A phenylalanine on one helix of the target lay beneath several side chains of the starting binder, at a site that also took in a pair of tryptophans and a polar loop. The target was the Thoeris protein ThsB, a TIR-like domain-containing protein, and the binder was a helical minibinder of 92 residues. Every structure and binding effect here came from a prediction model, so each is a plausible estimate and none is a measurement.

Target sequence: MKKVVFIAFAIEDKTQRDFLKGQSLLTRSPFEYVDMSVKEPYSEDWKSKVRTRIKRSDGIIVLVSKNSLSSSGQKWEIQCAKEERKKILGIWVYTNDRTDISGITTKVWTWDNIKNFIDSL

Starting binder: GVEEKLKKMIDKLIELLDKKDYENFQDESQKMVEVVMENYKGTKIEEKLLDRLEKIKQVFIEVVILVAEGGKEEEIEKREEKIKKLLKEIFK

A model of the two together, with the target as the first chain:
């Protein structure tokens, strides 16, 4: 059964989100990603749509970088995921960036780490 | 030593790319990052190698996206050749 995973990311890291999308398509990945977020993160319409998608997801992957520290959209998505009691995995998206986000277990970006998270859902 | 280990990892990465084994390419390249971090911690050599590995990762990301979207084989091969060149020159 394919798991549905919401991806929370800072707009500056969009290319890294596109990379994860590519990975999910190439290997018959055990997960279906959910796209869309981060434009206009404070509109009520955007917040409602994001919460609906998070509620329907099996888990959350947070793309972690220094950009996460100043991304209001990504911060809102993370908080929403915590409120909805979703399992969350952080993934460091740049080789030399080990930014820490409080309350999020973050790992290096390998196929194994993503697969193990998906299997745990 | 460490340089010889890294050179063997480069050869493996080139082999994996030739086989279009992108999953193992990604995971092996992350292992190489960790070897660099463990053995050159806090040095300018570490900074230089990690920067070059990040550049290689950026081109690899383009390859994966192109393949996933059904991009032209010529554009994929061009980028794969660029990755191999960057890997071969990583210590220069």
């Amino acid at each position: 059964m394919k798991k549905v995973v919401f991806i929370a990311f800072a707009i500056e890291d969009k290319t890294q989100r596109d990379f994860l999308k590519g990975q999910s398509l190439l290997t018959r990945s055990p997960f279906e990603y959910v796209d869309m977020s981060v434009k206009e993160p404070y509109s009520e319409d955007w917040k409602s749509k994001v919460r609906t998608r998070i509620k329907r997801s099996d888990g959350i992957i947070v793309l972690v970088s220094k950009n996460s520290l100043s991304s209001s959209g990504q911060k809102w998505e993370i908080q929403c995921a915590k409120e909805e009691r979703k399992k969350i995995l952080g993934i460091w998206v740049y080789t030399n960036d080990r930014t820490d986000i409080s309350g999020i277990t973050t790992k290096v970006w390998t196929w194994d780490n993503i697969k193990n998270f998906i299997d745990s859902l | 030593g460490v340089e010889e280990k890294l050179k063997k990892m480069i050869d493996k990465l080139i082999e994996l790319l030739d086989k279009k084994d992108y999953e193992n390419f990604q995971d092996e390249s992350q292992k190489m990052v960790e070897v660099v971090m463990e053995n050159y911690k806090g040095t300018k050599i570490e900074e230089k190698l990690l920067d070059r590995l990040e550049k290689i990762k950026q081109v690899f990301i383009e390859v994966v996206i192109l393949v996933a979207e059904g991009g032209k084989e010529e554009e994929i091969e061009k980028r794969e050749e660029k990755i191999k060149k960057l890997l071969k020159e990583i210590f220069k």

The binder's second helix ran along target residues V108 to D112. Its third helix covered the phenylalanine, target F19, and reached the target loop around T95. Mutations always refer to the binder, and each design was compared with the baseline, the best design up to that point.

The first design was Q26N, in helix 2, where the glutamine rested on target F19 and hydrogen-bonded to target Q23 and the backbone of target W109. The result was expected to be a stronger binder and became the baseline. Of those contacts, the asparagine kept only the bond to W109. The contacts alone did not explain the gain, though a shorter amide may make that bond with less loss of flexibility.

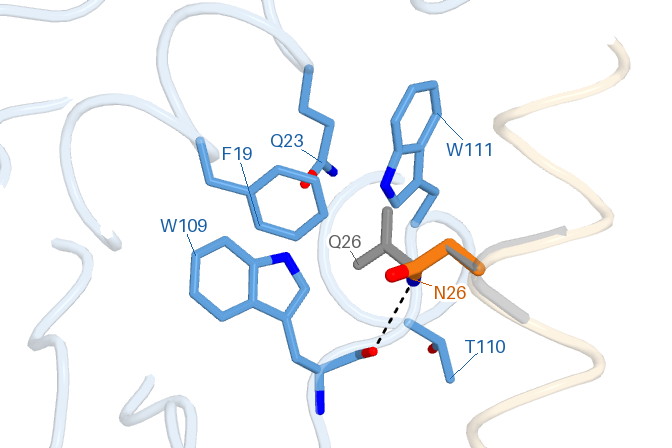
Q26N near target F19, Q23 and W109, with the old side chain in gray, the new one in orange and target residues in blue. Throughout, dashed lines are the polar contacts of just the one model drawn; the description keeps to bonds found in a majority of the models.

E23I/K48I replaced a helix 2 glutamate that lay against target W111 and a helix 3 lysine with no lasting target contact. A stronger binder was expected, and both mutations were carried forward. Binder I23 touched target Q23 and T27 as well as W111, while binder I48 stayed out of the interface. Position 23 was thus the likelier source of the gain, since a branched hydrocarbon can cover an indole ring without burying a charge.

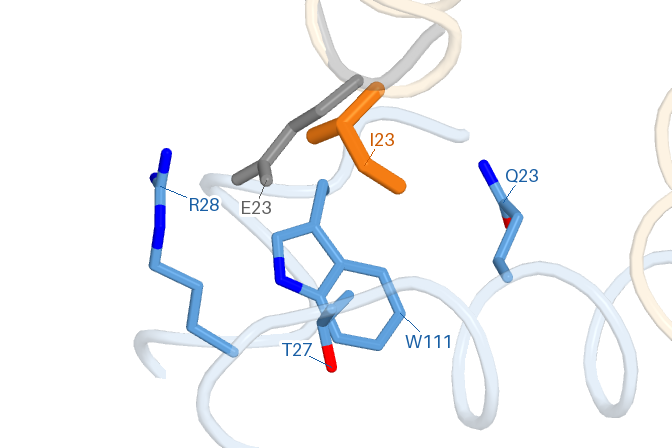
E23I among target Q23, T27 and W111.

N26L/D27W/M37R/I65K altered both interface helices. Binder N26 had bonded to the backbone of target W109, and binder D27 had sat against target T110 and W111 while bonding to the backbone of W111 and D112. Binder M37 had touched target R98, and binder I65 target D18 and F19. This design was expected to be a far weaker binder and was dropped. It could not be placed reliably on the target. Losing two polar side chains that recognized the target backbone was a plausible cause, but no mutation could be singled out.

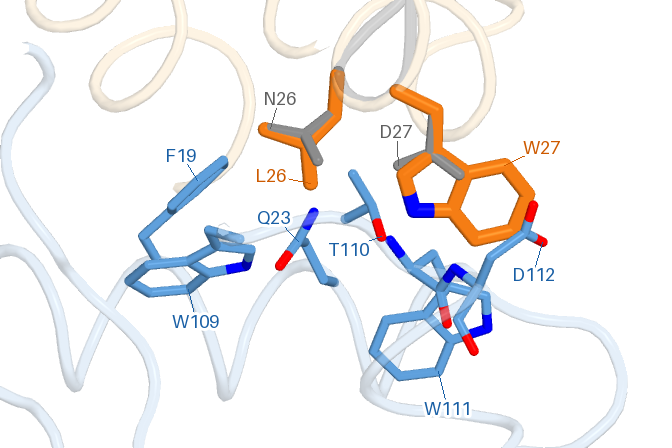
D27W and N26L laid onto the baseline pose, beside target W109, T110, W111 and D112.

In helix 3, K57A/I61M changed a lysine bonded to the backbone of target V93 and an isoleucine resting on target F19. The pair was expected to make a weaker binder, so the baseline stood. Binder A57 only grazed target T95, and binder M61 reached target Q16 as well as F19. Helix 2 also lost contacts with target Q23, V108 and D112. The methionine's extra reach may not have made up for removing the long lysine.

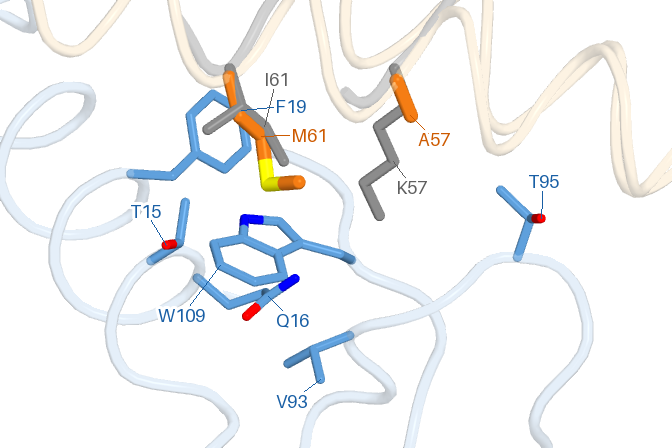
K57A and I61M with target Q16, F19, V93 and T95.

E54N was a single mutation of a helix 3 glutamate that lay on target T95 and hydrogen-bonded to both its side chain and its backbone. The expectation was a much weaker binder, and the mutation was not kept. The asparagine still touched T95 but made neither bond. Binder M37 and L50 lost their contacts with the same loop, and binder D27 its bond to target D112. In this setting, the shorter side chain apparently could not hold the loop.

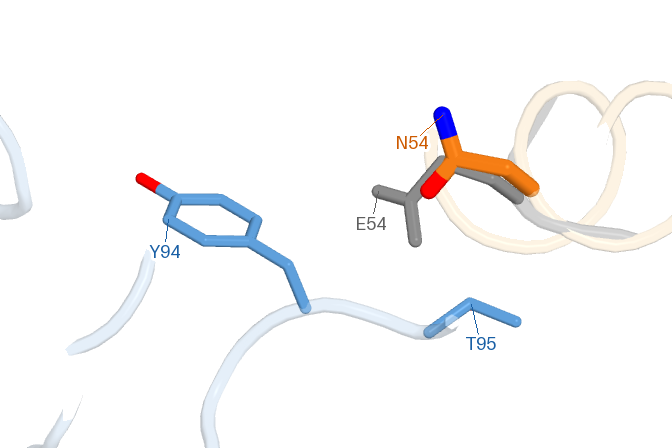
E54N beside target Y94 and T95.

N26S/D27S/Q30M/I65R replaced the binder's two backbone-bonding residues along target W109 to D112, a glutamine lying on target V108 and T110, and the isoleucine over target D18 and F19. It was expected to be a far weaker binder and was set aside. No dependable bound arrangement emerged. Serines can form hydrogen bonds but may have been too short here, and the other two mutations could also have contributed.

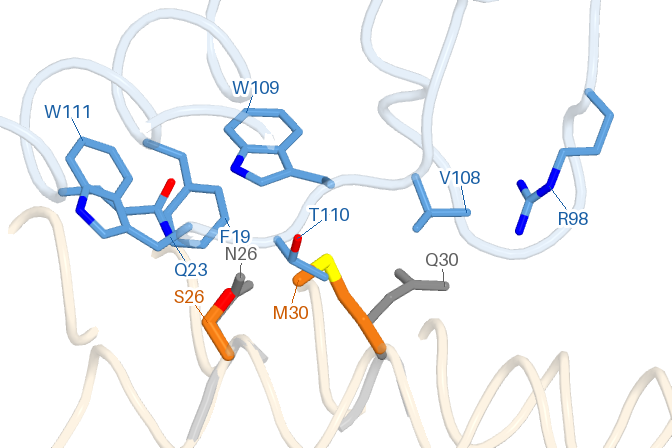
Q30M and N26S laid onto the baseline pose, near target V108, W109 and T110.

Next came I23E/K41G/I61M/I65E. Binder I23 had covered target Q23, T27 and W111, binder I61 and I65 had shared target F19, and K41 sat in a binder loop without a regular partner. A much weaker binder was expected, leaving the baseline unchanged. The model found no convincing way to seat it. One possible reason was the exchange of two nonpolar contacts for carboxylates, one of them at position 65, next to the acidic target D18.

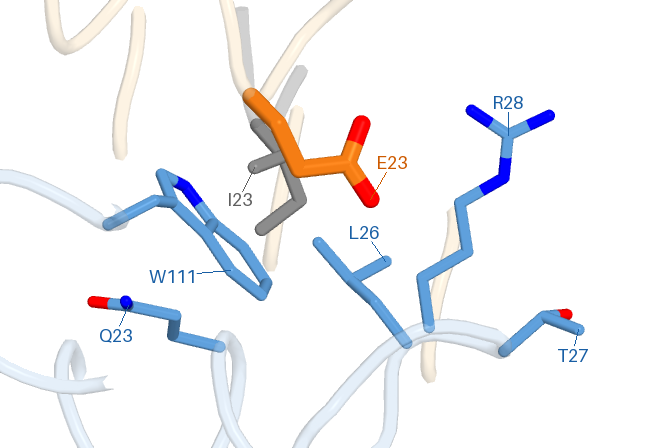
I23E with target Q23, T27 and W111.

D27I changed only the aspartate that lay against target T110 and W111 and bonded to the backbone of W111 and D112, close to the like charge of D112. This design was expected to be a far weaker binder and was discarded. Its position on the target was too uncertain to assign contacts. A carboxylate suits the exposed backbone NH groups at the start of a helix, and isoleucine cannot bond to them. Those bonds probably outweighed any repulsion from target D112.

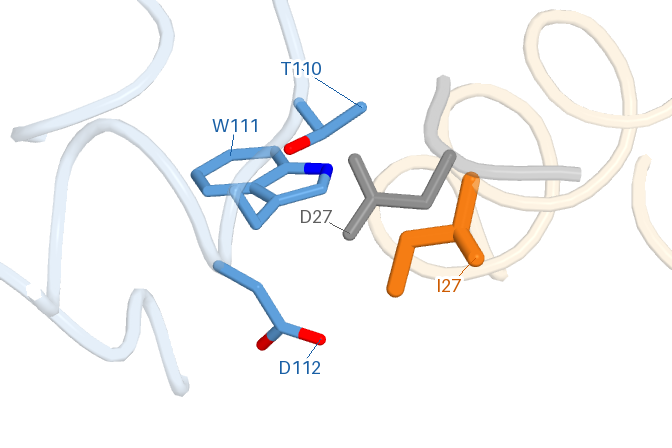
D27I beside target T110, W111 and D112.

E34D/L53F shortened a helix 2 glutamate that formed a salt bridge with target R98 and enlarged a helix 3 leucine that brushed target T95. Expected binding was about the same, and neither mutation was adopted. Binder D34 lost the bridge and just reached target V108, while binder F53 had no more hold on T95 than the leucine. The salt bridge seemed to add little in this baseline.

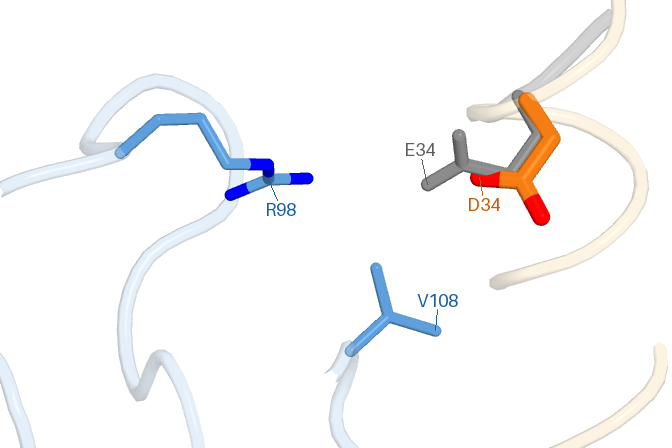
E34D with target R98 and V108.

Q30T/L50I put β-branched residues in place of the glutamine on target V108 and T110 and a helix 3 leucine on target T95. The outcome was an expected much weaker binder, which was not retained. Binder T30 kept both neighbors and added a bond to the backbone of target W109, and binder I50 touched target T95 and N96. However, binder D27 and K57 lost their bonds to the backbone of target D112 and V93, respectively. The local gains may have come at the price of a poorer overall fit.

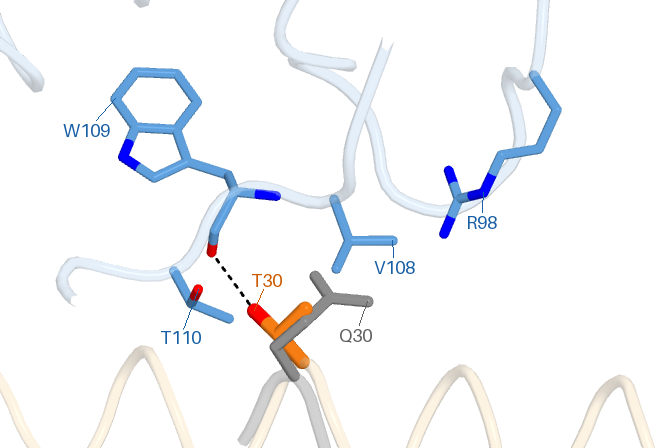
Q30T alongside target V108, W109 and T110.

E34D/I65L again shortened the partner of target R98, this time with a mutation of the isoleucine on target D18 and F19. The design was expected to bind about as well as the baseline, which stayed in place. The salt bridge disappeared once more, and binder L65 touched only D18. Both lost contacts appeared dispensable when the replacements were chemically similar.

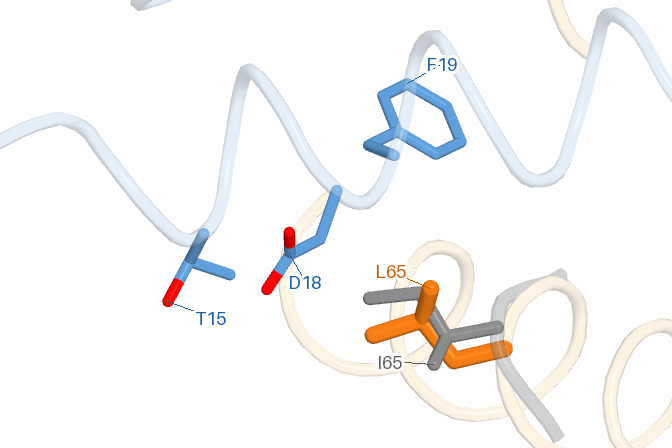
I65L near target T15, D18 and F19.

M37W/I61A enlarged the helix 2 residue lying on target R98 and trimmed a helix 3 residue on target F19. This combination was expected to be a stronger binder and became the new baseline. Binder W37 lay against target N96 and R98 and hydrogen-bonded to the backbone of target T95, and the backbone of binder L50 gained a bond to T95. Binder A61 still touched F19. Elsewhere, binder I23 traded target Q23 and T27 for R28, and binder D27 lost its bond to target D112. A better grip on the loop was a likely reason for the gain, although the alanine may also have let the helix settle differently.

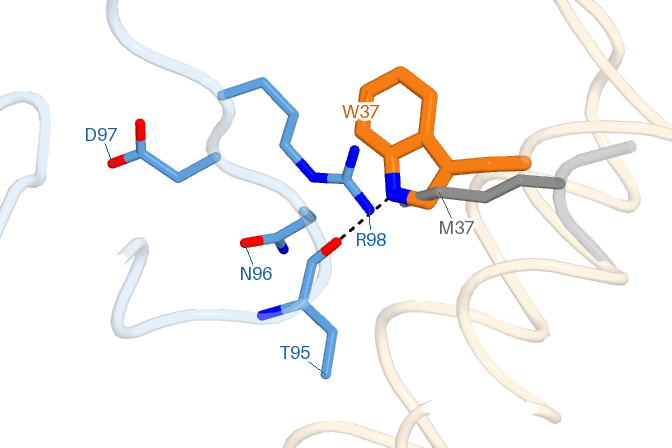
M37W beside target T95, N96 and R98.

E54N/I90L revisited the glutamate bonded to target T95, which by now also touched target Y94, and changed a residue near the binder's C terminus with no stable target contact. No real change in binding was expected, and the baseline was kept. This time binder N54 hydrogen-bonded to the T95 backbone and also bonded to T95 through its own backbone, while still touching Y94. The contrast with the earlier E54N design suggested that M37W/I61A had brought the loop within reach of a shorter side chain.

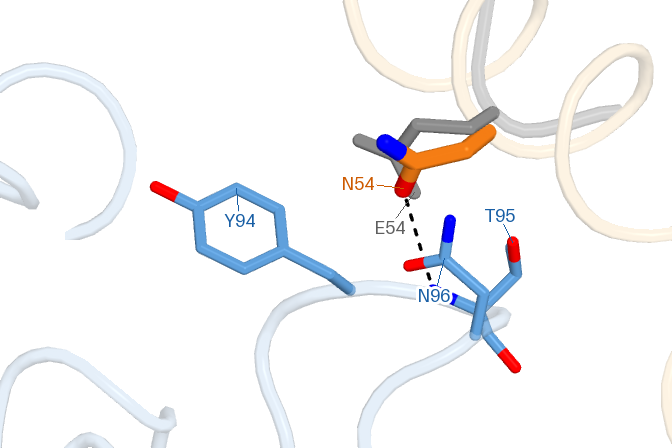
E54N with target Y94, T95 and N96.

W37Y/E47K/E54N/F60L changed the tryptophan and glutamate that held the target's T95 loop, a helix 3 glutamate outside the interface, and a phenylalanine resting on target F19. Together they were expected to give a stronger binder, and all four were carried forward. Binder Y37 kept the bond to the T95 backbone and the contact with target R98. Binder N54 lay against target Y94, T95 and N96 and bonded to both the side chain and backbone of T95. Binder L60 stayed on F19, and binder K47 made no lasting contact. A closer polar fit around T95 may have been responsible, but the mutations were not separated, and E54N had brought no gain before.

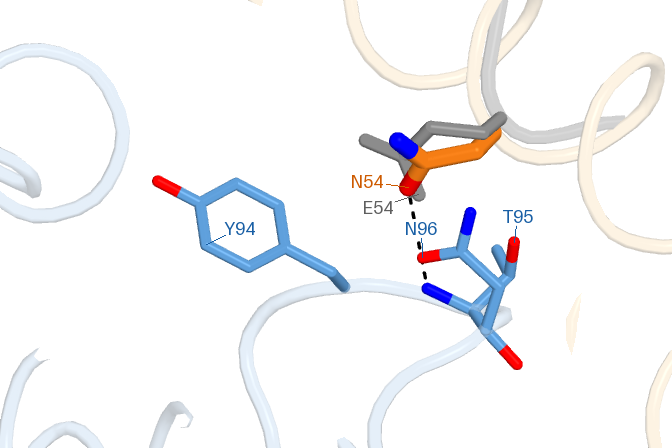
E54N against the target loop residues Y94, T95 and N96.

V64R/A68K placed long, positively charged side chains toward the end of helix 3. The valine had nestled among target F19, G22, Q23 and L26, and the alanine had touched target L25. A far weaker binder was expected, and the design went no further. It had no trustworthy placement on the target. Target G22 lets a helix approach closely, so there was probably little room for bulk, and the largely nonpolar surroundings offered little to a charge.

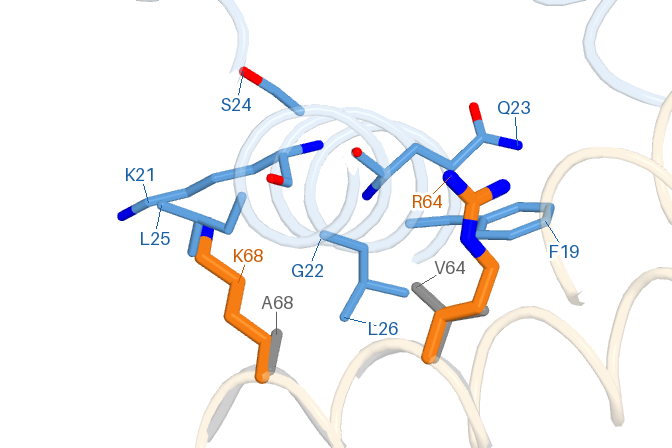
V64R and A68K laid onto the baseline pose, over target F19, G22, L25 and L26.

I23R/E34L replaced the isoleucine on target Q23, T27 and W111 and the glutamate paired with target R98. The design was expected to be a much weaker binder and was not taken up. Binder R23 kept T27 and W111 but lost Q23, and binder L34 only skimmed target V108. Binder Y37 also let go of target T95 and R98, and binder Q30 of target V108. Since the E34D designs had tolerated loss of the salt bridge, the charge at position 23 or the disturbance around Y37 seemed a likelier cause.

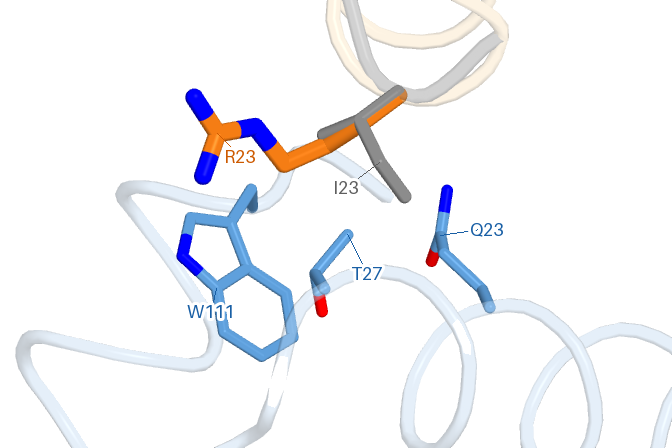
I23R near target Q23, T27 and W111.

L17I/I23E combined a mutation in helix 1, at a leucine with no persistent target contact, with a return to glutamate at the position covering target Q23, T27 and W111. Expected binding was far weaker, so the baseline held. Binder E23 touched T27 and W111 but not Q23, and binder I17 remained off the interface. This supported a preference for a nonpolar residue at position 23, although an effect of L17I on the binder's own fold could not be excluded.

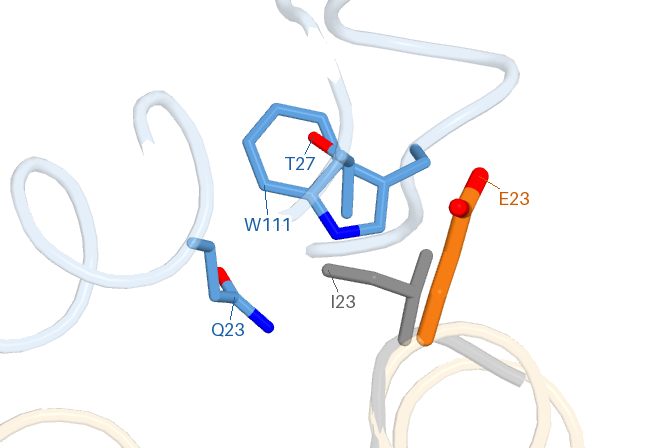
I23E beside target Q23, T27 and W111.

The best design overall was the one produced by W37Y/E47K/E54N/F60L. Relative to the start it carried E23I/Q26N/M37Y/E47K/K48I/E54N/F60L/I61A. It was expected to be a far stronger binder than the starting design, and its interface was predicted with confidence.

Final binder: GVEEKLKKMIDKLIELLDKKDYINFNDESQKMVEVVYENYKGTKIEKILLDRLNKIKQVLAEVVILVAEGGKEEEIEKREEKIKKLLKEIFK

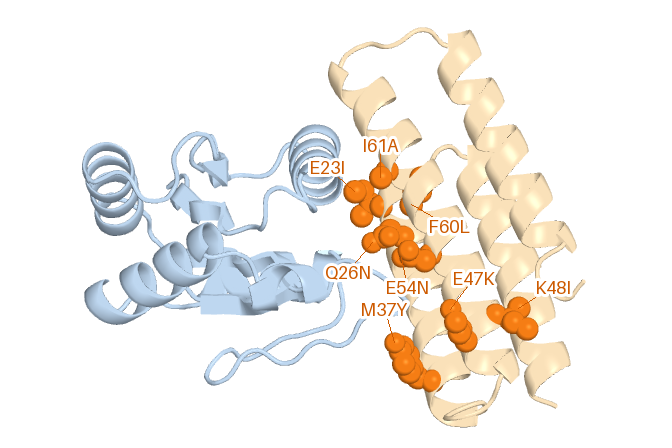
The whole final complex, with the target in pale blue, the binder in pale orange and side chains that differ from the start as orange spheres.

On helix 2, the predictions favored short polar side chains that bonded to the target backbone: asparagine at binder position 26 for target W109, and aspartate at 27 for target W111, despite the nearby acid. They were flanked by isoleucine at 23, covering W111, and glutamine at 30, lying on target V108 and T110. At the target's T95 loop, the favored designs had an aromatic residue able to hydrogen-bond at binder position 37 and a polar partner for T95 at 54, with leucine at 50 and lysine at 57 retained. Asparagine served at 54 only after positions 37 and 61 had changed. Over target F19 and its helix, the predictions favored small or medium nonpolar residues at binder positions 60, 61, 64, 65 and 68.

The clearest thing to avoid, by these predictions, was a nonpolar replacement for binder D27. Designs with a charge at binder position 23, 64, 65 or 68, or with β-branched residues at both 30 and 50, were also expected to be weaker binders, although that evidence came from combined mutations.